The target is a DNA primase/polymerase bifunctional N-terminal domain-containing protein from Streptomyces.

Target sequence: MIRIARADLDWLLPAGADLDVVTAAWDNGTLAPIPVGRLWDAIQLPKHLGWPTLNCLHRARHSVGASLQGSSYFYVLVPPGGAAIWKAPATVALSWGDKLAVPDPAQQVPLTPSSRTWIIPPRLPLALSNPTALRNAYLAARREATPGI

Starting minibinder: KKEKKKLKKLKKLLKKLKKKYLKAAKNAKNPDEEFEIMREVQKQHNKLMRKVKYPDEKDLLLEAFLELMSELSKLVQKKKKKKKKKKKKKKKN

Structure prediction before any mutation:
């Protein structure tokens, strides 16, 4: 009998995930709830500004960290405490006490209205986006997308 | 050298792929087709990322991927706004 530890899931316990709950959810093909605030905070962006924001961040010479695309929203992971300093229009900062529902990083499912897909899955050591740089990139992307505003 | 030649080939391929996917997205008839195009770009990027060996190639792939996905997202949003404007005019009439 071979037990295989998936190295792409090494972040689950440090994030405070309940492995039984996560396993049950992913075995059923559903999203698993992951606590926010212990290993990372999360910034919820409008879906149409997700990729433009990441592009602006990269062009500004900042690392693009773990990110998740959903049907209505785009989520970018930042260091713990990043939500506390986040303020930008039409966004939501997720912090301690919140949960983020995520798919198995190994699953490559079609995008549907209810699905979510890791763009850059978390992996130890974490690559997380700088919240100040992310905010600047988001505001730049928002200006480009909204003429006259 | 050999790395520079591979990088030039990769740039040419990425330009070709960008044209292909932008055209496909312009011709997409519904949100499901738009989503599938973005999924196919992601699959192509992951495939190329596994095949290339040099850091400069990986950097070029990431840059091209983020740029293309950004342009696709903007195009999809533009189509959504155009559809909303057309619906508003019909309601007025």
């Amino acid at each position: 009998m071979i037990r295989i530890a998936r190295a792409d899931l090494d972040w689950l316990l440090p994030a405070g995930a309940d492995l039984d709950v996560v396993t049950a959810a992913w075995d059923n093909g559903t999203l698993a709830p992951i606590p926010v605030g212990r290993l990372w905070d999360a910034i919820q962006l409008p879906k149409h500004l997700g990729w433009p924001t990441l592009n602006c961040l990269h062009r500004a010479r900042h690392s693009v960290g773990a990110s998740l695309q959903g049907s209505s929203y785009f989520y970018v992971l930042v260091p713990p405490g990043g939500a506390a300093i986040w303020k930008a229009p039409a966004t939501v900062a997720l912090s301690w006490g919140d949960k983020l529902a995520v798919p198995d990083p190994a699953q490559q499912v079609p995008l549907t209205p209810s699905s979510r897909t890791w763009i850059i899955p978390p992996r130890l050591p974490l690559a997380l986006s700088n919240p100040t740089a992310l905010r600047n990139a988001y505001l730049a992307a928002r200006r480009e997308a909204t003429p006259g505003i | 050298k050999k790395e520079k030649k591979k990088l030039k080939k990769l740039k040419k391929l990425l330009k070709k792929l960008k044209k292909k996917y932008l055209k496909a997205a312009k011709n997409a008839k519904n949100p499901d087709e738009e989503f599938e195009i973005m999924r196919e770009v992601q699959k192509q990027h992951n495939k190329l990322m596994r095949k290339v060996k040099y850091p400069d190639e990986k950097d070029l792939l990431l840059e091209a991927f983020l740029e293309l996905m950004s342009e696709l997202s903007k195009l999809v949003q533009k189509k959504k706004k155009k559809k909303k404007k057309k619906k508003k005019k019909k309601k007025k009439n």

All structures and binding outcomes here are computed predictions, with no experiment behind them.

## Variant 1: Gln77Ser

The Gln77Ser variant is predicted to bind much less tightly than the incumbent, the best design so far, which here is the starting binder. Gln77, in the binder's third helix, rests against target His48, which serine hardly reaches. Binder Ser73 trades its contact with target Pro52 for a hydrogen bond to the His48 backbone, and binder Ser70 meets target Trp51. These gains apparently cannot replace a side chain that covers the histidine.

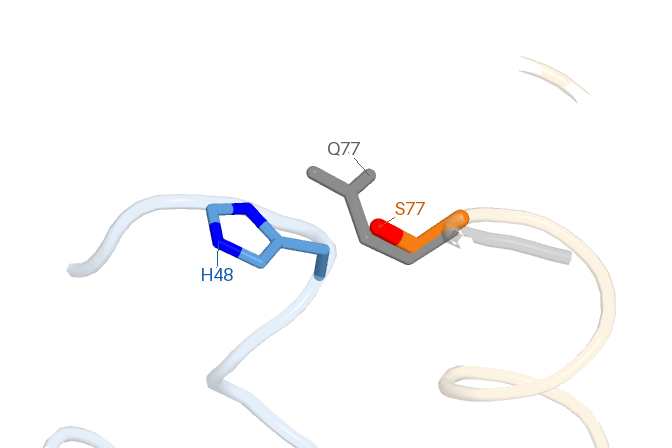
Gln77Ser beside target His48, with the old side chain gray, the new one orange and target residues blue. Only one of the repeated predictions is pictured each time, with dashes for its possible hydrogen bonds; the text follows the consensus of the predictions, so the two can differ.

## Variant 2: Gln77Lys

Relative to the incumbent, Gln77Lys greatly weakens the predicted association. Lysine still lies against target His48, although binder Ser73 again loses target Pro52. Reach alone is evidently insufficient, and a flexible, positively charged chain may be a poor partner for the histidine.

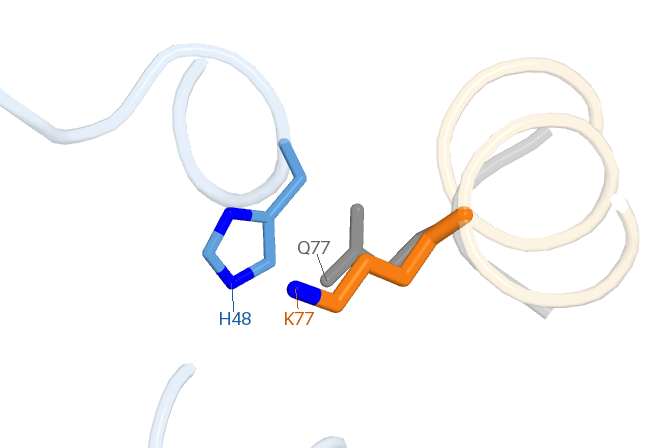
Gln77Lys with target His48.

## Variant 3: Glu63Ala + Gln77Tyr

Together, Glu63Ala + Gln77Tyr push predicted binding upward, and this variant becomes the incumbent. Both sites lie in the third helix. Alanine gives up most of the glutamate's contact with target His58, while tyrosine keeps the contact with target His48, offering it a flat aromatic face. Binder Ser70 and Ser73 both settle against target Trp51, with Ser73 leaving Pro52. This comparison cannot divide the credit between the swaps.

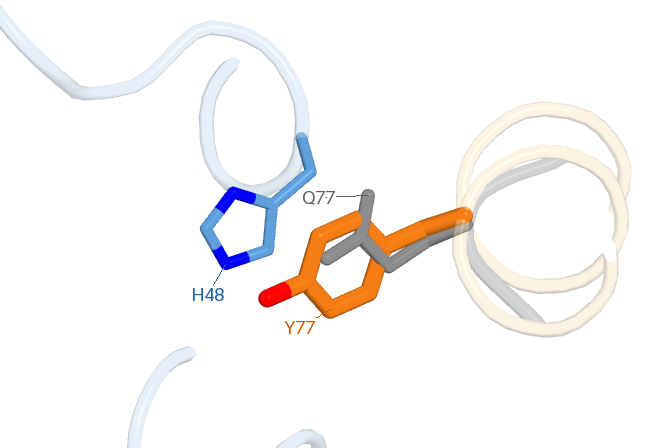
The Gln77Tyr swap with target His48.

## Variant 4: Ala64Gly

Ala64Gly seems to help binding in the model and is carried forward into a new incumbent. Neither residue at this third-helix position makes a lasting contact with the target, but Gln42, in the binder's second helix, gains a hydrogen bond to target Gln69. Glycine usually destabilizes a helix, so the benefit is presumably indirect, perhaps a small adjustment in how the helices sit.

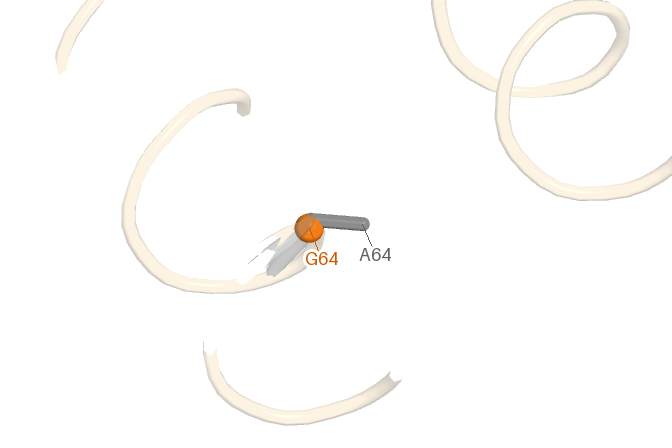
Ala64Gly, with no target residue near enough to draw.

## Variant 5: Lys1Met

Taken on its own, Lys1Met appears neutral for predicted binding and is not kept. Neither side chain at the binder's N-terminus engages the target steadily, which probably explains the indifference.

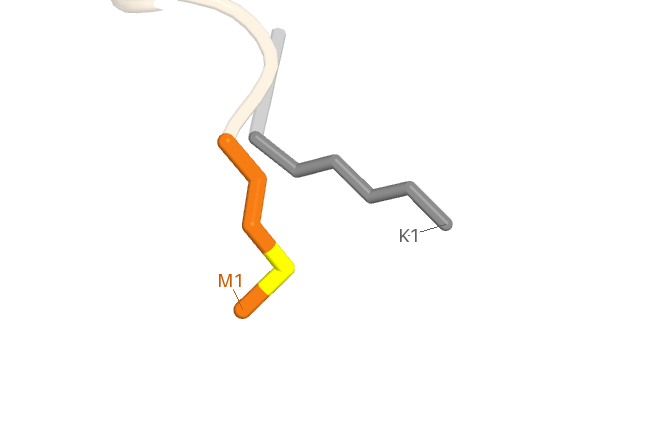
Lys1Met, with no target residue within drawing range.

## Variant 6: Tyr77Pro

The Tyr77Pro complex is predicted to be far weaker than the incumbent's. Contact with target His48 disappears, and the losses extend to the binder's second helix: Phe35 leaves target Pro110, Arg39 loses its hydrogen bond to the Pro110 backbone, and Gln42 loses its bond to target Gln69. Proline lacks an amide hydrogen and tends to bend helices, so it may disturb the whole binding pose.

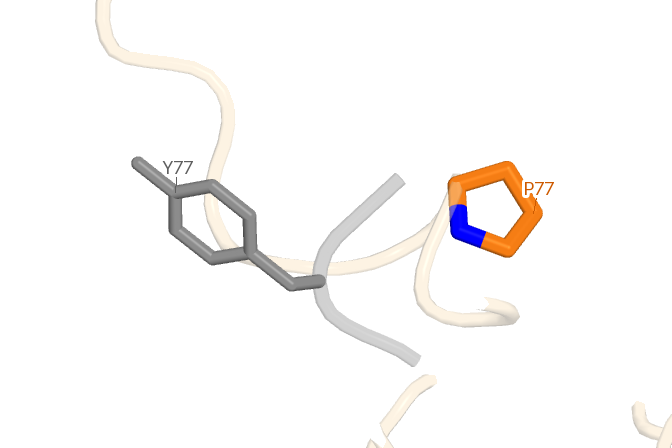
Tyr77Pro, with the earlier binder overlaid on the new pose and no target residue close enough to draw.

## Variant 7: Glu67Ala

Compared with the incumbent, Glu67Ala weakens the modelled association. The backbone of binder Glu67, in the third helix, hydrogen-bonds to target Asn55, whereas alanine only grazes that residue. Binder Arg39 also loses target Val109 and Pro110, and Gln42 loses target Gln69. Alanine has the same backbone atoms, so the glutamate side chain probably matters indirectly, by helping to position the helix.

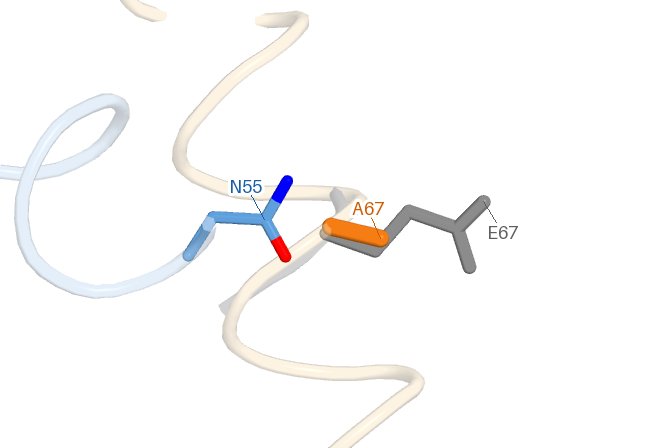
Glu67Ala with target Asn55.

## Variant 8: Ala63Glu

Ala63Glu, which restores the starting residue, pushes predicted binding downward. Like alanine, the glutamate only brushes target His58. Meanwhile binder Gln42 parts from target Gln69 and Pro110, and binder Glu67 loses its bond to target Asn55. This reversal isolates one half of the earlier double swap and shows that alanine is preferred, at least alongside Gly64.

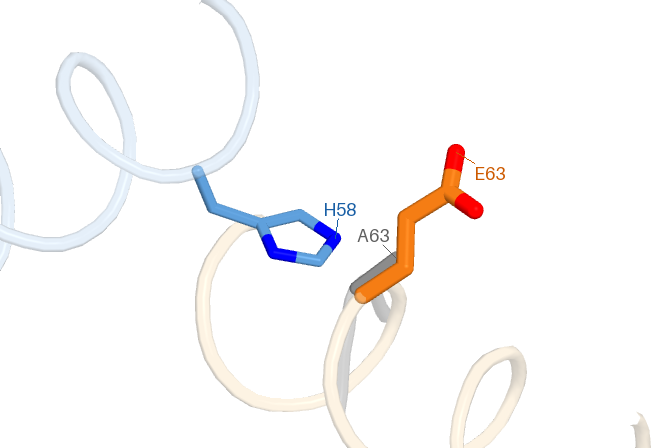
Ala63Glu with target His58.

## Variant 9: Phe35Tyr + Arg39Ile

The pair Phe35Tyr + Arg39Ile seems to hurt predicted binding. Both second-helix residues face a target loop, where Phe35 spans Pro110, Leu111, Thr112 and Pro113. Tyrosine keeps only the prolines, though it adds a hydrogen bond to target Thr117. Isoleucine touches Pro110 but cannot reproduce arginine's hydrogen bond to its backbone, and it misses target Val109. Binder Gln42 and Glu67 lose their hydrogen bonds too. Either swap could be responsible.

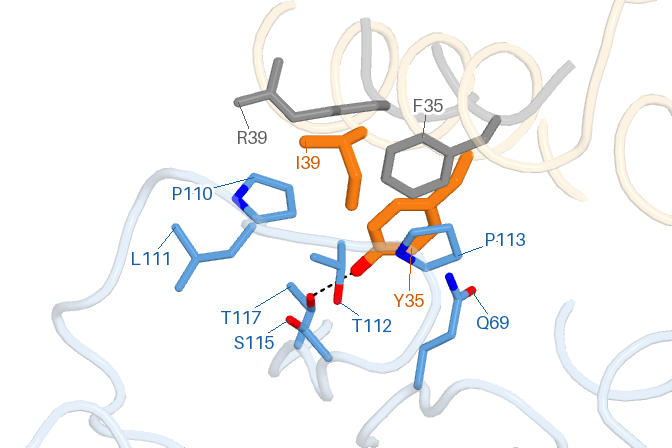
Phe35Tyr + Arg39Ile with target Gln69, Pro110 through Pro113, Ser115 and Thr117.

## Variant 10: Asn46Tyr + Glu67Asp

Taken together, Asn46Tyr + Glu67Asp appear neutral in the prediction, and the incumbent stays. Asn46, in the second helix, only skims target Gln108 and Val109. Tyrosine lies against both and hydrogen-bonds to the backbone of target Ile119. Asp67 preserves the backbone bond to target Asn55, while binder Gln42 slips off target Pro110. The added contacts bring no net gain, though opposing effects of the swaps could cancel.

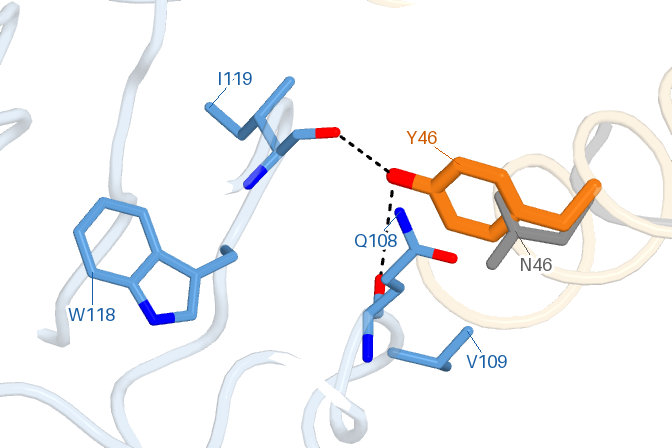
The Asn46Tyr swap with target Gln108, Val109, Trp118 and Ile119.

## Variant 11: Asn46Gln + Met69Trp

The Asn46Gln + Met69Trp variant is expected to bind much less tightly than the incumbent. Gln46 scarcely meets target Gln108, and the third-helix tryptophan contacts target Trp51, as methionine does. However, binder Phe35 loses target Pro110, and Arg39 loses both Val109 and its bond to Pro110. A rigid indole replacing a pliable methionine may pry the second helix from the target loop, but neither swap is tested alone.

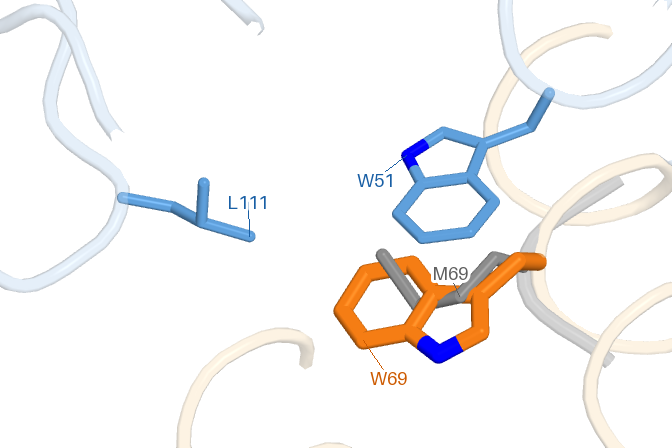
The Met69Trp swap with target Trp51 and Leu111.

## Variant 12: Ser70Thr + Lys74Arg

Relative to the incumbent, Ser70Thr + Lys74Arg weaken the predicted association. Threonine retains serine's contacts with target Pro52 and Asn55 and adds a hydrogen bond to the backbone of target Trp51. Arginine keeps the salt bridge to target Glu144 but lacks lysine's contact with Pro52, and binder Glu67 loses its bond to Asn55. This stretch of the third helix may fit too closely for even conservative enlargements.

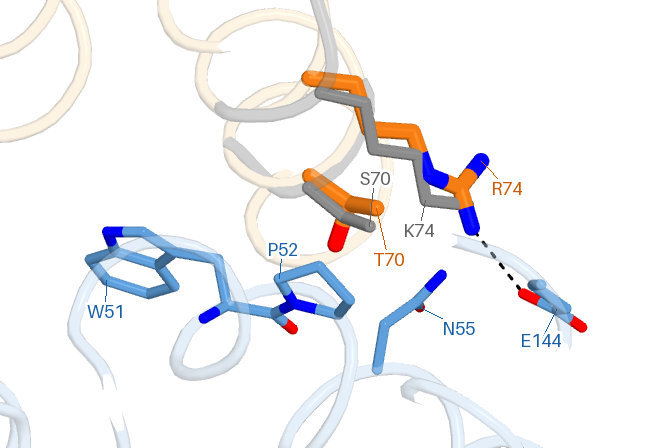
Ser70Thr + Lys74Arg with target Trp51, Pro52, Asn55 and Glu144.

## Variant 13: Ala63Ile

Ala63Ile pushes predicted binding sharply downward. Isoleucine makes fuller contact with target His58 than alanine does, and binder Gln42 gains target Leu111. Yet binder Phe35 and Arg39 lose their hold on target Pro110, and Arg39 also leaves Val109. As with glutamate, a larger residue here seems to shift the binder at the expense of contacts elsewhere.

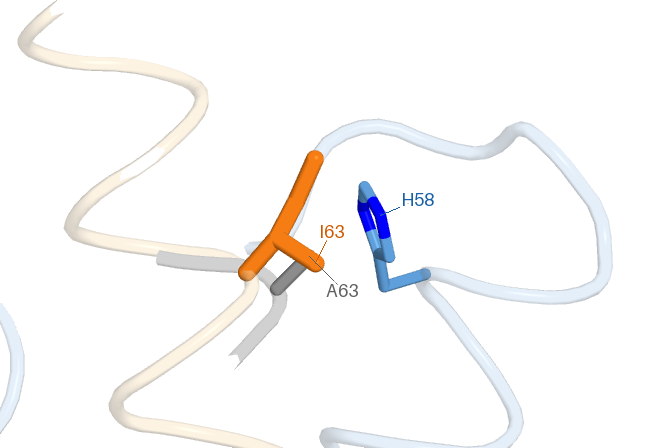
Ala63Ile with target His58.

## Variant 14: Leu66Phe

Leu66Phe seems not to matter for predicted binding, so leucine stays. From the third helix, it nestles among target Trp51, Leu54, Asn55 and His58. Phenylalanine keeps all of these and also reaches target Val64. This largely nonpolar patch apparently has room for either side chain, without rewarding the larger one.

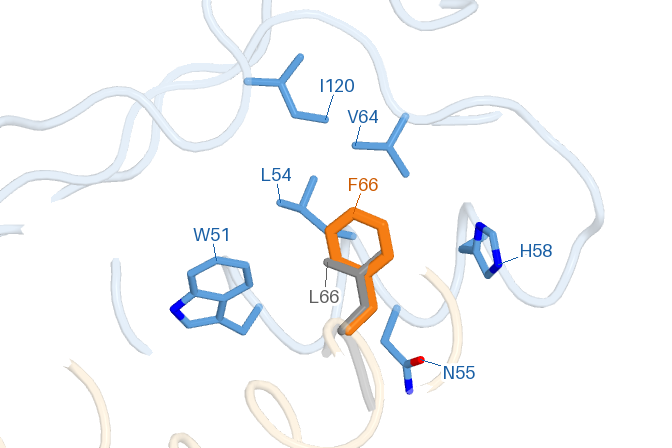
Leu66Phe with target Trp51, Leu54, Asn55, His58, Val64 and Ile120.

## Variant 15: Ala63Leu + Tyr77Trp

In combination, Ala63Leu + Tyr77Trp appear to disfavor binding strongly in the model. Leucine presses against target His58, and tryptophan maintains contact with target His48, so the contacts alone do not explain the drop. The result fits the cost of larger residues at binder position 63, but the share due to tryptophan is unknown.

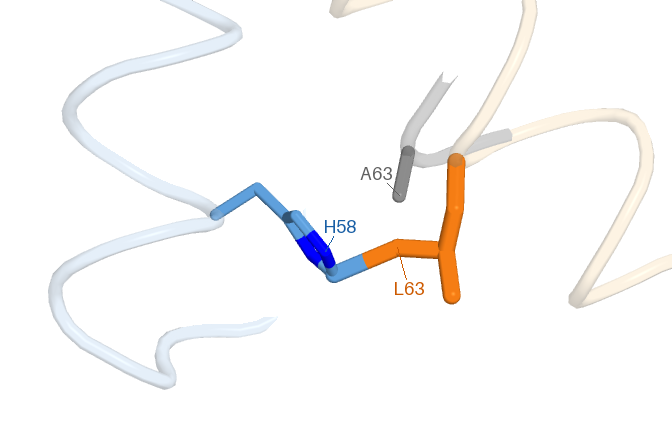
The Ala63Leu swap with target His58.

## Variant 16: Phe35His

The Phe35His variant is predicted to bind less tightly than the incumbent. Of the target stretch from Pro110 to Pro113 that phenylalanine covers, histidine touches only Pro113. Binder Gln42 also loses target Gln69 and Pro110. A smaller, more polar ring seems ill suited to this surface of prolines and leucine.

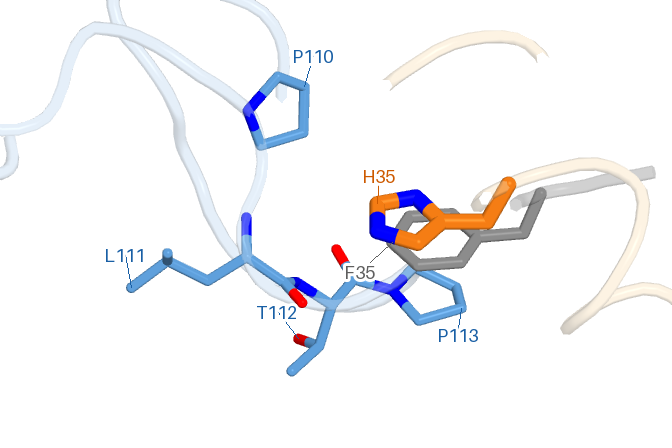
Phe35His with target Pro110, Leu111, Thr112 and Pro113.

## Variant 17: Gln42Glu + Leu62Met

Against the incumbent, Gln42Glu + Leu62Met weaken the computed association. Glutamate keeps the hydrogen bond to target Gln69 but no longer rests on target Pro110. In the third helix, methionine retains little of leucine's contact with target His58. Both swaps give up some packing, and their effects cannot be separated.

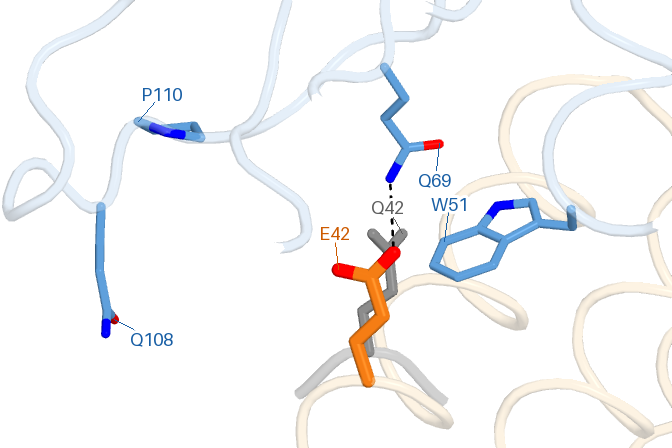
The Gln42Glu swap with target Trp51, Gln69, Gln108 and Pro110.

## What the target wants

The best design carries Glu63Ala + Ala64Gly + Gln77Tyr. It is predicted to bind far better than the starting binder, and its interface is modelled with confidence.

Final sequence: KKEKKKLKKLKKLLKKLKKKYLKAAKNAKNPDEEFEIMREVQKQHNKLMRKVKYPDEKDLLLAGFLELMSELSKLVYKKKKKKKKKKKKKKKN

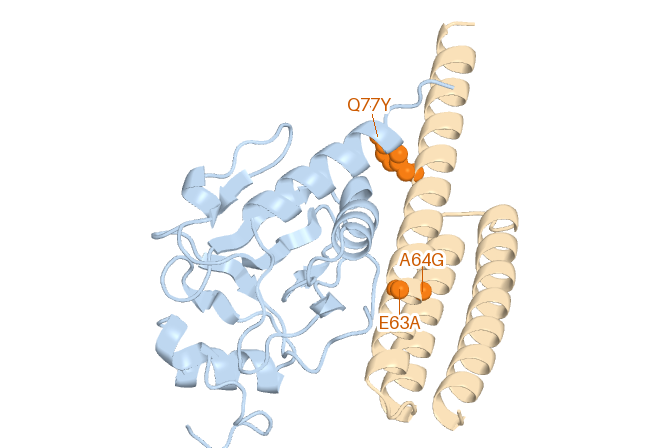
The final complex, with the target pale blue, the binder pale orange and side chains that differ from the start as orange spheres.

Along the target's helical face, the predictions favor a closely fitted third helix. Binder Leu62 meets target His58, while Phe65, Leu66, Met69 and Ser73 gather around target Trp51, with leucine or phenylalanine acceptable at 66. Small Ser70 sits against target Pro52 and Asn55, Lys74 both touches Pro52 and pairs with target Glu144, and Tyr77 covers target His48. Alanine is preferred at binder position 63 and glycine at 64, and an acidic residue at 67 accompanies the backbone bond to Asn55.

At the target's loop, the predictions favor a nonpolar ring at binder position 35 to span Pro110 through Pro113. Binder Arg39 bonds to the Pro110 backbone and joins Lys43 against target Val109, while Gln42 links target Gln69 and Pro110.

The models argue against larger residues at binder position 63, histidine at 35, alanine at 67, and serine, lysine or proline at 77. Tryptophan at 69 or 77 is suspect, though each appears only in a paired swap. Above all, the predictions favor keeping both binder helices seated, since a new local contact seldom pays when the hold on the target's loop loosens.